# Binding a Methionine-Rich Sheet Edged with Arginines

A surface that mixes oily and charged groups poses a double problem: a binder must cover the hydrophobic side chains without stranding polar groups away from water. The site considered here, on a Tat pathway signal sequence domain protein from Pseudomonadota, is built from methionine-rich strands and neighboring loops, with several arginines around them.

Target sequence: MRRTFLRAVLMTGAAFVSLPFLGAPLAAHDFRAGDLVIDHPWTRAVGASAPTAAGYMVIRNTGAAPDRLVAAETPRAARVELHEMSVTDGIMRMRPIAGGIALPPGGEVRLAPGGLHLMLIGPQGGFEQGARVPVTLVFERAGRVAVELAVDAPGARGTGPHQGH

The starting design was a helical minibinder of 71 residues: MSEEERFRKFLAKMKRVDPELAASVPEDVAFPFFLLYEELKKDGVSQEEAFEKLRESNRKIKERMAKELNQ

A model of the two together, with the target as the first chain:
């Protein structure tokens, strides 16, 4: 009865067992570079003709030395600028931040709707919910740090069930 | 009422009260306008005055964006 045994052995011959680690589609929640932790970078979905899009995240400097976010880049937009929304006398204005965003030792900086943000000028082809947008953050001390913006629903604010997405 | 529900109601109100502003501030960029509207209402500003502030805010933002797009 060795014929039955041989078939069973071939069936366990492994070809199918490889891996699936599929990379579970982990939204990259944290990105790390030296003393910096970039927590839950995200953006909202935008249509293909949107003139701009915004990028958000929390940046923590866990080290003893100061750092500064001075620029960002992406192949998915013509240009990225650092911007701040502010309100004076009930009038909201958007302003570029020419000197970059300071990251004091042990400090945290929040890029969030209604405040500091990345401004992606001329997004290429729009951003669909569930996609990822590659962005390189440029820091004075830490250098170039690759992250991904998780694309969330059009009304998203970085809260709710998909926290940080 | 959740923030998401209030935001959707704000979008509907903006379309009803000022369709031209609503066309200029689509949902994907409307959230800061919603936050401003809520702060103005919390401070006792009338709906009419609040929308005047939103229109002026939109003009300032569009001027800035036009500068950025033209380089």
């Amino acid at each position: 009865m060795r014929r039955t045994f041989l078939r069973a052995v071939l069936m366990t011959g492994a070809a199918f067992v490889s891996l699936p680690f599929l990379g579970a589609p982990l939204a990259a929640h944290d990105f790390r570079a030296g003393d910096l932790v970039i927590d839950h970078p995200w953006t909202r979905a935008v249509g293909a003709s949107a003139p701009t899009a915004a990028g958000y995240m929390v940046i923590r400097n866990t080290g003893a030395a100061p750092d500064r976010l001075v620029a960002a880049e992406t192949p998915r937009a013509a240009r990225v600028e650092l911007h701040e929304m502010s309100v004076t006398d009930g009038i909201m204005r958007m302003r570029p931040i020419a000197g970059g965003i300071a990251l004091p030792p042990g400090g945290e900086v929040r890029l969030a709707p209604g405040g500091l943000h990345l401004m992606l000028i001329g997004p290429q082809g729009g951003f669909e919910q569930g996609a990822r947008v590659p962005v390189t953050l440029v820091f004075e001390r830490a250098g170039r740090v690759a992250v991904e913006l998780a694309v969330d629903a059009p009304g998203a604010r970085g809260t709710g069930p998909h926290q940080g997405h | 009422m959740s923030e998401e529900e209030r935001f959707r109601k704000f979008l509907a109100k903006m379309k009803r009260v000022d369709p031209e502003l609503a066309a200029s501030v689509p949902e994907d960029v409307a959230f800061p306008f919603f936050l401003l509207y809520e702060e103005l209402k919390k401070d006792g500003v009338s709906q009419e005055e609040a929308f005047e502030k939103l229109r002026e805010s939109n003009r300032k933002i569009k001027e800035r964006m036009a500068k950025e797009l033209n380089q």

All structures and effects on binding below were computed, and none was measured. Each step made two swaps in the binder and was compared with the running best, initially the starting design.

## Along the target's strands and loops

Step 1 was Glu27Arg + Lys53Tyr. Glu27, in the binder's third helix, lay against target Pro154. Lys53, in the fourth, hydrogen-bonded to the backbone of target Asp89 and touched Gly90 and Ile91. All told, the variant was predicted to bind far more weakly. It had no reliable pose, so new contacts could not be read. Losing the lysine's hydrogen bond may have hurt, as may adding positive charge near the target's arginines.

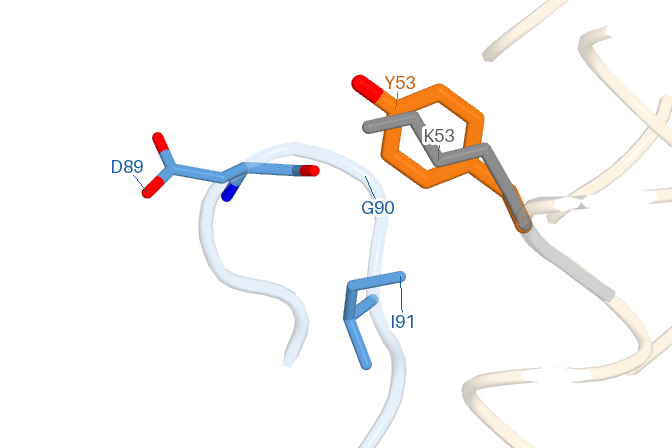
Lys53Tyr is overlaid on the earlier pose beside target Asp89, Gly90 and Ile91, with the old side chain gray, the new one orange and target residues blue. Dashes in these pictures mark polar contacts in a single prediction; some don't hold up in repeat predictions, and the text doesn't count them.

Step 2 was Ser57Tyr + Glu68Asn, both in the fourth helix. Ser57 touched target Met92 and hydrogen-bonded to its backbone. Glu68 made a backbone hydrogen bond with target Arg79, touched His83 and sat near the like charge of Glu81. With these swaps, the binder was expected to bind much less avidly, and its placement became uncertain. A tyrosine ring probably could not fit where serine had approached the target's main chain.

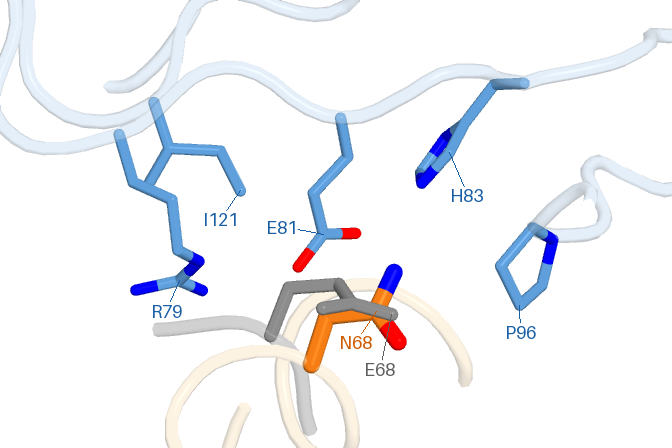
Glu68Asn is overlaid on the earlier pose near target Arg79, Glu81 and His83.

Step 3 tried Arg64Met + Glu68Asp. Arg64 rested on target Met94 and Pro96, one helical turn from the binder's Glu68. With both swaps in place, predicted binding was about the same, and the variant was not kept. Met64 touched the same two residues, suggesting that arginine's hydrocarbon stem mattered more there than its charge. Asp68 lost target His83 but kept the bond to Arg79 and remained near Glu81.

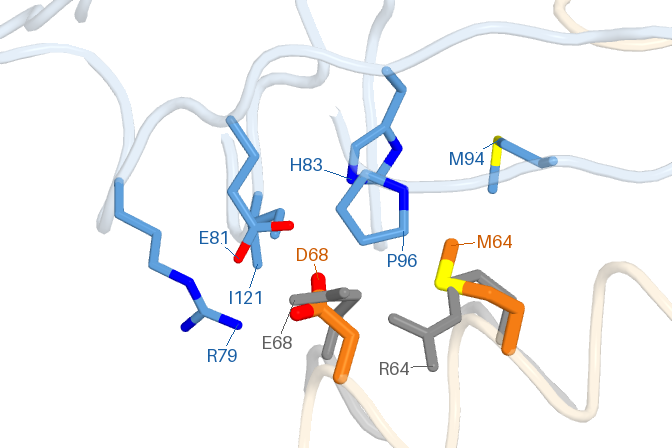
Arg64Met + Glu68Asp is shown with target Arg79, Glu81, His83, Met94 and Pro96.

Step 4, Glu56Pro + Arg64Pro, replaced the same arginine and a glutamate that leaned on target Ile91. For this pair, the modelled grip was far looser, with no dependable pose. Proline lacks the amide hydrogen that a helix needs, so two prolines likely disrupted the fourth helix.

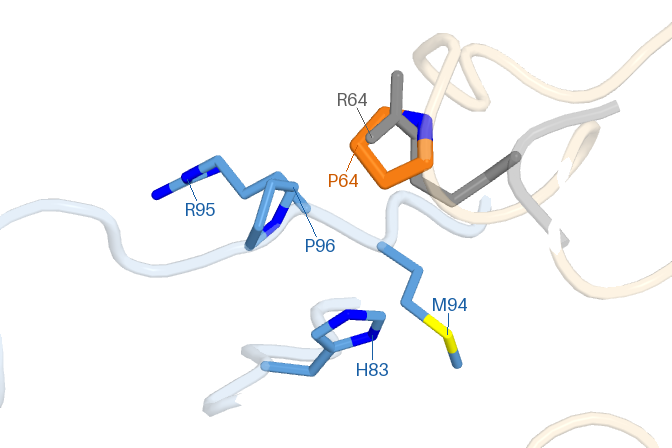
Arg64Pro appears beside target His83, Met94, Arg95 and Pro96.

Step 5 was Pro26Ala + Ser57Ala. Pro26 lay in a binder loop without lasting target contact, while Ser57 bonded to the backbone of target Met92. Overall, the variant was computed to bind far more weakly and could not be placed with confidence. Alanine is serine without its hydroxyl, which points to the lost hydrogen bond, although removing proline may also have loosened the loop.

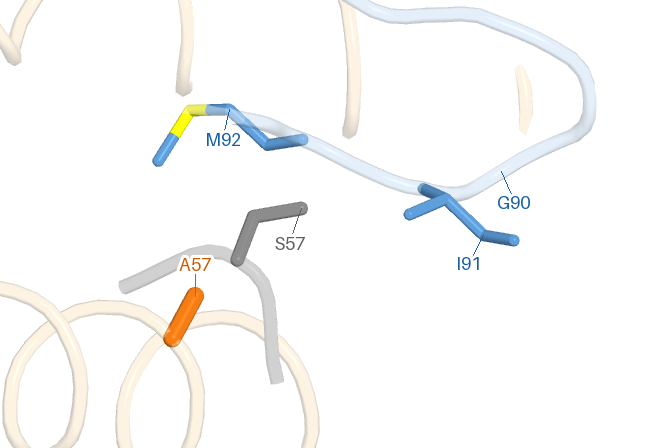
Ser57Ala is shown with target Gly90, Ile91 and Met92.

## Hydrophobic contacts and their neighbors

Step 6, Phe7Pro + Phe31Met, changed two aromatic residues. Phe7, in the first helix, touched target Gly155, and Phe31, in the third, lay against target Arg44, Pro113 and Arg157. With these swaps, the binder was predicted to bind much less avidly, and no clear pose emerged. Proline may have distorted the first helix, and methionine offers no flat face for arginines to lie against.

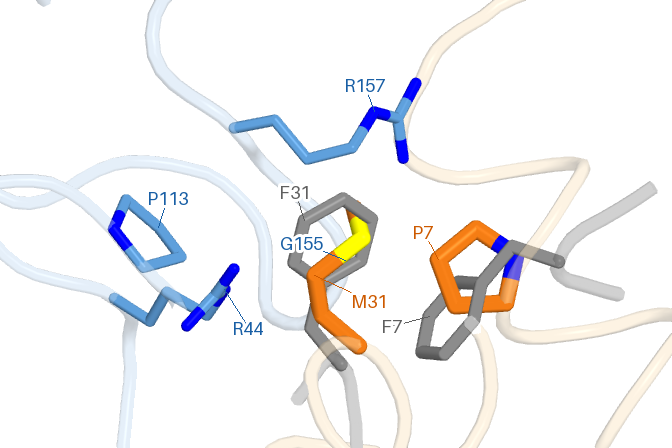
Phe7Pro + Phe31Met is overlaid on the earlier pose among target Arg44, Pro113, Gly155 and Arg157.

Step 7 was Leu36Ala + Lys60Arg. Leu36 touched target Val87, and Lys60 lay against target Arg93 despite their like charges. With the pair in place, computed binding was far worse and the pose was unresolved. Alanine probably left a hydrophobic gap, while arginine would have preserved the repulsion.

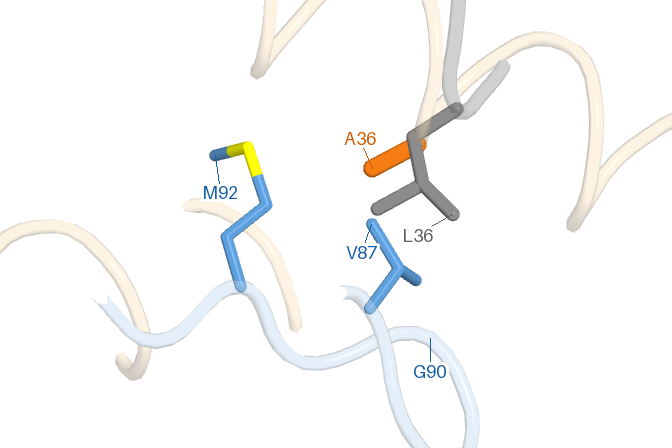
Leu36Ala appears with target Val87, Gly90 and Met92.

Step 8, Glu56Val + Ser57Glu, altered the neighbors that contacted target Ile91 and Met92, respectively. Here the prediction was much looser binding, without a trustworthy pose. Glutamate is longer than serine and normally cannot donate a hydrogen bond, so it likely suited the target backbone poorly. Valine's low helix propensity may have added to the cost.

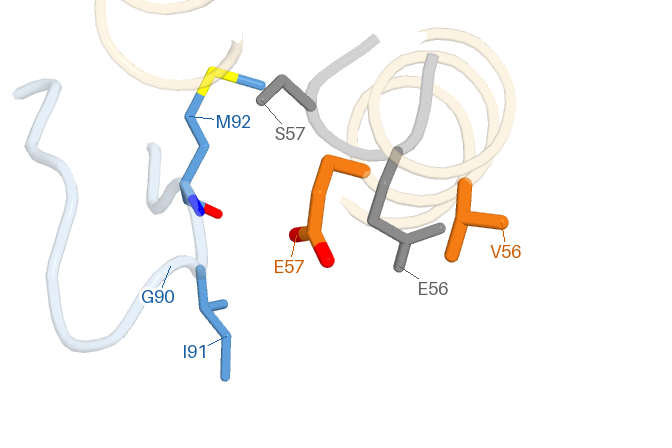
Glu56Val + Ser57Glu is shown beside target Gly90, Ile91 and Met92.

Step 9 was Phe31Arg + Leu35Phe. Phe31 contacted target Arg44, Pro113 and Arg157, whereas Leu35 only grazed target Pro113 and Gly114. All told, the variant was modelled as binding far more weakly, and its contacts could not be assigned. An arginine next to two target arginines would invite repulsion, and the new ring at position 35 may have crowded the target loop.

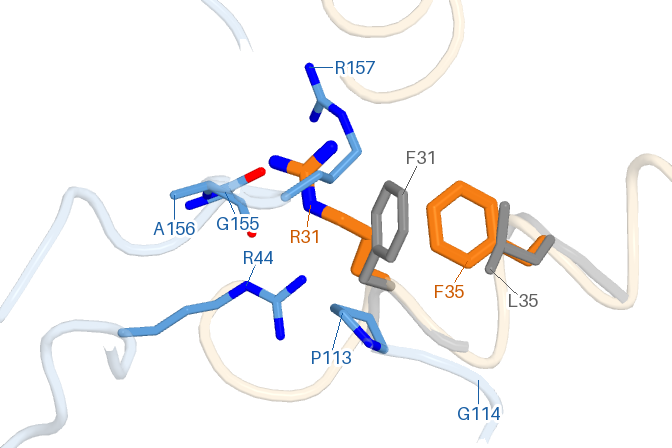
Phe31Arg + Leu35Phe is overlaid on the earlier pose near target Arg44, Pro113, Gly114 and Arg157.

Step 10 tried Pro32Met + Ser57Glu. Pro32 nestled against target Met85, Met92 and Gly114, sharing Met92 with the binder's Ser57. With these swaps, the binder was expected to bind far less avidly, and no convincing pose was found. Because glutamate at position 57 had also accompanied the loss in step 8, the result said little about methionine at position 32.

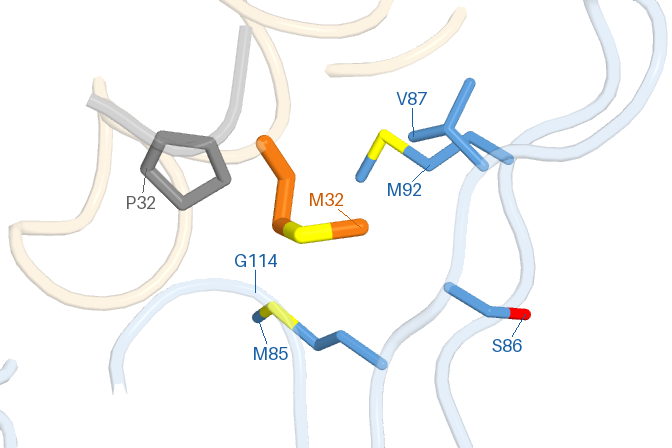
Pro32Met appears among target Met85, Val87, Met92 and Gly114.

## Around the target's arginines and nearby backbone

Step 11 was Glu3His + Glu56His. Glu3 lay against target Arg157 and formed a salt bridge with it, while Glu56 touched target Ile91. With both histidines in place, predicted binding was worse. Each still touched its predecessor's partner, but the salt bridge was gone. That loss was the likely cause, since a mostly neutral histidine cannot replace an acid's charge.

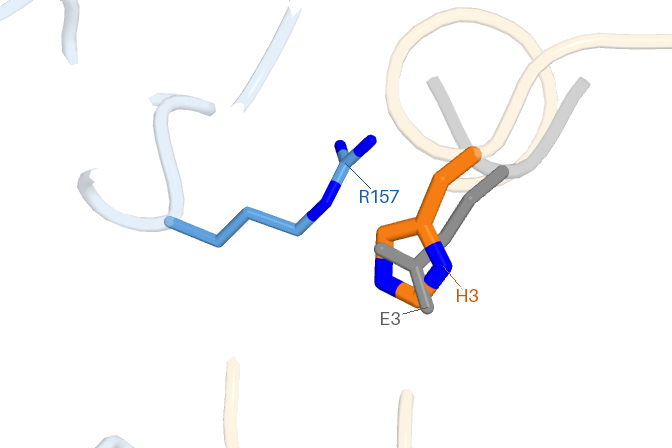
Glu3His is shown with target Arg157.

Step 12 was Glu27Leu + Ile61Thr. Glu27 touched target Pro154, and Ile61 sat among target Met85, Met92 and Met94. For this pair, computed binding was far looser, with no reliable placement. A smaller, polar threonine probably covered the methionines poorly, though the leucine may have contributed too.

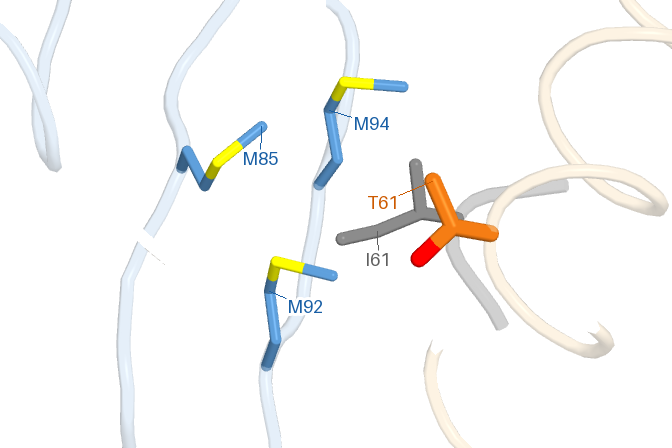
Ile61Thr appears against target Met85, Met92 and Met94.

Step 13 was Phe7Tyr + Lys60Glu. Phe7 touched target Gly155, and Lys60 lay beside the positive charge of target Arg93. Overall, the variant was predicted to bind far more strongly, and it became the running best. Glu60 formed a salt bridge with target Arg93, and Tyr7 rested on target Arg157. Elsewhere, the binder's Glu27 and Asp28 both gained contact with target Arg44, and Asp28 formed a salt bridge to it. Turning repulsion into attraction at position 60 is a plausible explanation, but neither swap was tested alone.

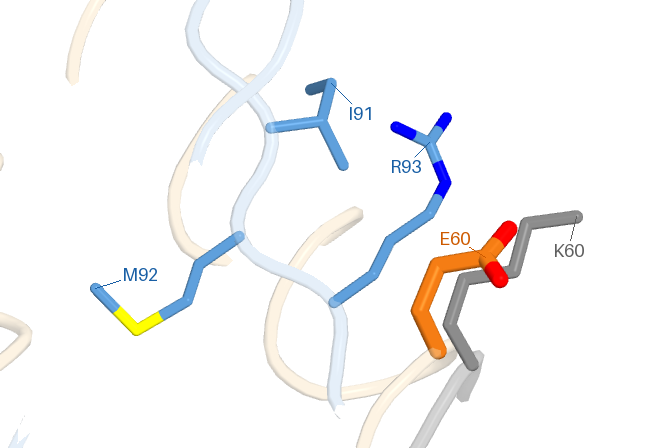
Lys60Glu is shown beside target Ile91, Met92 and Arg93.

Step 14 applied Asp28Gln + Ser57Arg to this new running best. Asp28 paired with target Arg44 and hydrogen-bonded to target Tyr56, while Ser57 still held the backbone of target Met92. With these swaps, the binder was expected to bind much less avidly, and the pose became uncertain. Neutral glutamine could not keep the salt bridge, and arginine was probably too bulky for serine's place.

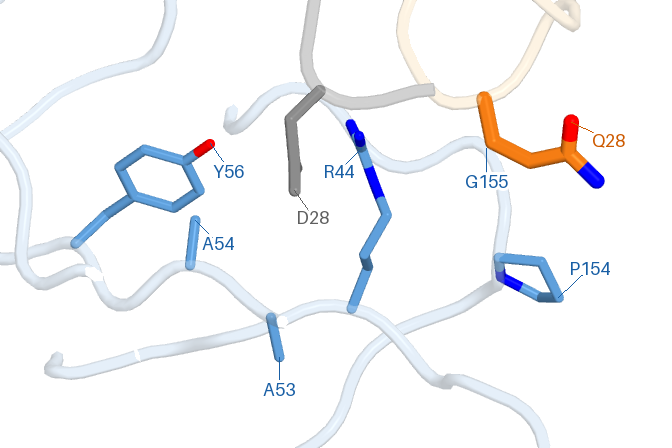
Asp28Gln is overlaid on the earlier pose near target Arg44, Ala54 and Tyr56.

Step 15 was Glu27Gln + Val29Ala. Glu27 lay against target Arg44 and Pro154, and Val29 touched target Met85. With both in place, modelled binding was better, and the swaps joined the running best. Gln27 kept its neighbors and added a hydrogen bond to the backbone of target Ala45, while Ala29 only brushed target Met85. The binder's Asp28 gained a bond to the backbone of target Ala54, giving up its bond to Tyr56 and its packing against Arg44 but retaining the salt bridge. Binder Met65 lost contact with target Met94. Glutamine's amide can donate a hydrogen bond where glutamate cannot, which may explain the gain.

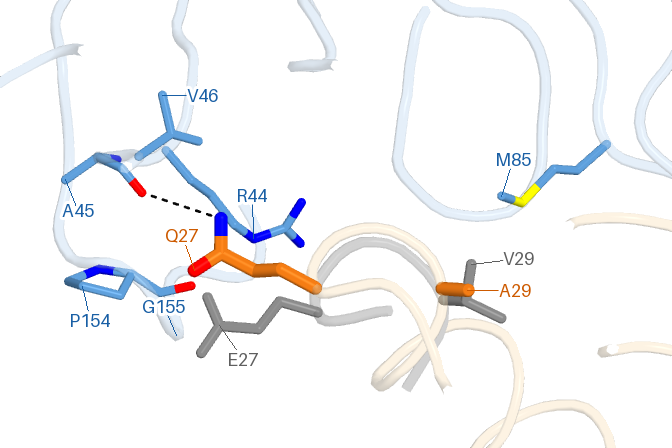
Glu27Gln + Val29Ala appears with target Arg44, Ala45, Met85 and Pro154.

Step 16 was Asp28Leu + Lys53Glu. Asp28 now engaged target Arg44 and Ala54, and Lys53 bonded to the backbone of target Asp89. Here the predicted hold was far looser, and no dependable pose remained. Leucine could make neither of aspartate's polar contacts, while glutamate would have replaced a hydrogen-bond donor with negative charge near target Asp89. Either might have been enough.

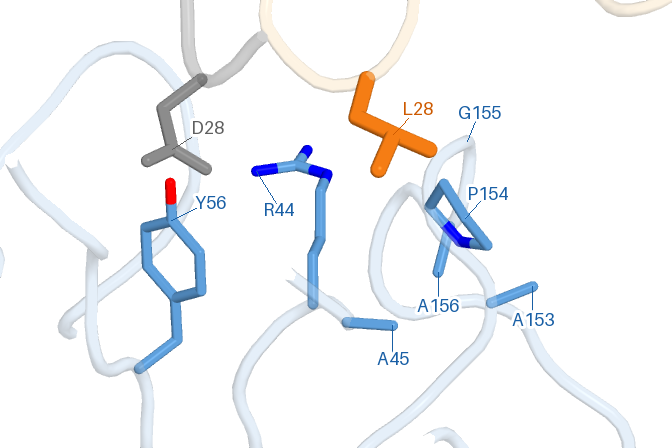
Asp28Leu is overlaid on the earlier pose beside target Arg44, Ala45, Tyr56 and Pro154.

Step 17 tried Ser57Val + Glu60Asp, changing the partners of target Met92 and Arg93. All told, the variant was computed to bind far more weakly, with no clear placement. Valine has no hydroxyl to offer the backbone, and the shorter aspartate may have fallen short of the arginine.

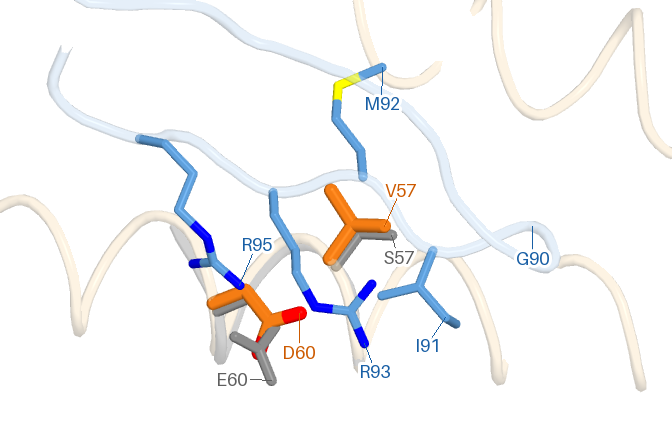
Ser57Val + Glu60Asp is overlaid on the earlier pose along target Ile91, Met92 and Arg93.

Step 18 was Gln27Glu + Ala66Ile. Gln27 touched target Arg44 and Pro154 and bonded to the backbone of Ala45, whereas binder Ala66 had no persistent target contact. With these swaps, the binder was predicted to bind much less avidly. Glu27 merely skimmed target Pro154 and Gly155, and Ile66 found no lasting partner. Binder Asp28 lost its salt bridge to target Arg44 and its contacts with Ala54, instead packing against Arg44 and making a backbone hydrogen bond with it. Binder Ile61 gained contact with target Met85. The amide at position 27 thus seemed to organize the local polar network. However, the loss exceeded the gain in step 15, so the isoleucine or the retained Ala29 may also have mattered.

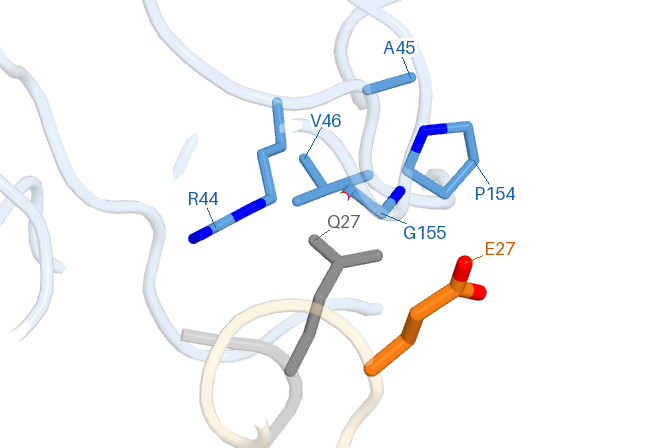
Gln27Glu is shown with target Arg44, Ala45, Pro154 and Gly155.

## The interface as a whole

The best design overall came from step 15. It carried Phe7Tyr + Glu27Gln + Val29Ala + Lys60Glu and was predicted to bind far more strongly than the start.

Its sequence: MSEEERYRKFLAKMKRVDPELAASVPQDAAFPFFLLYEELKKDGVSQEEAFEKLRESNREIKERMAKELNQ

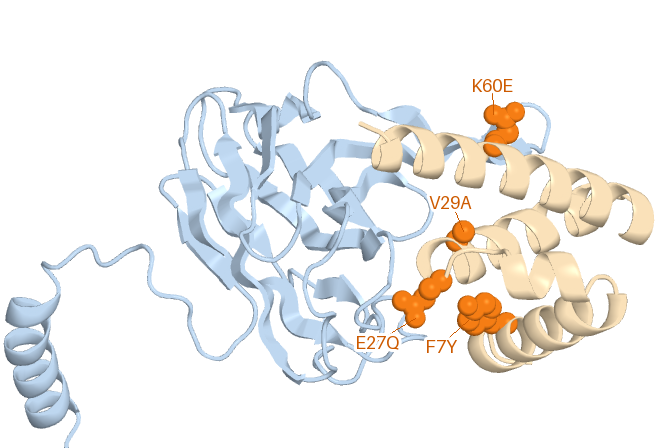
The final complex is shown with the target pale blue, the binder pale orange and side chains that differ from the start as orange spheres.

Because swaps came in pairs, the preferences of individual positions remain inferences. The predictions favored acids facing the target's arginines: binder Glu3 at Arg157, Asp28 at Arg44 and Glu60 at Arg93. They also favored side chains that could hydrogen-bond to the target's backbone, namely Gln27 to Ala45, Lys53 to Asp89 and Ser57 to Met92. Every variant lacking that serine fared far worse, consistent with a need for a small residue bearing a hydroxyl.

Between these polar anchors, the favored designs kept the binder's Pro32, Phe33, Leu36 and Ile61 over the target's methionines and Val87, with aromatic rings at binder positions 7 and 31 against target Arg157. Positions 64 and 68 tolerated methionine and aspartate in the starting design. The predictions argued against positive charge facing the arginines, smaller or polar residues at positions 36 and 61, new prolines within the helices, and any replacement of Ser57 that was tried.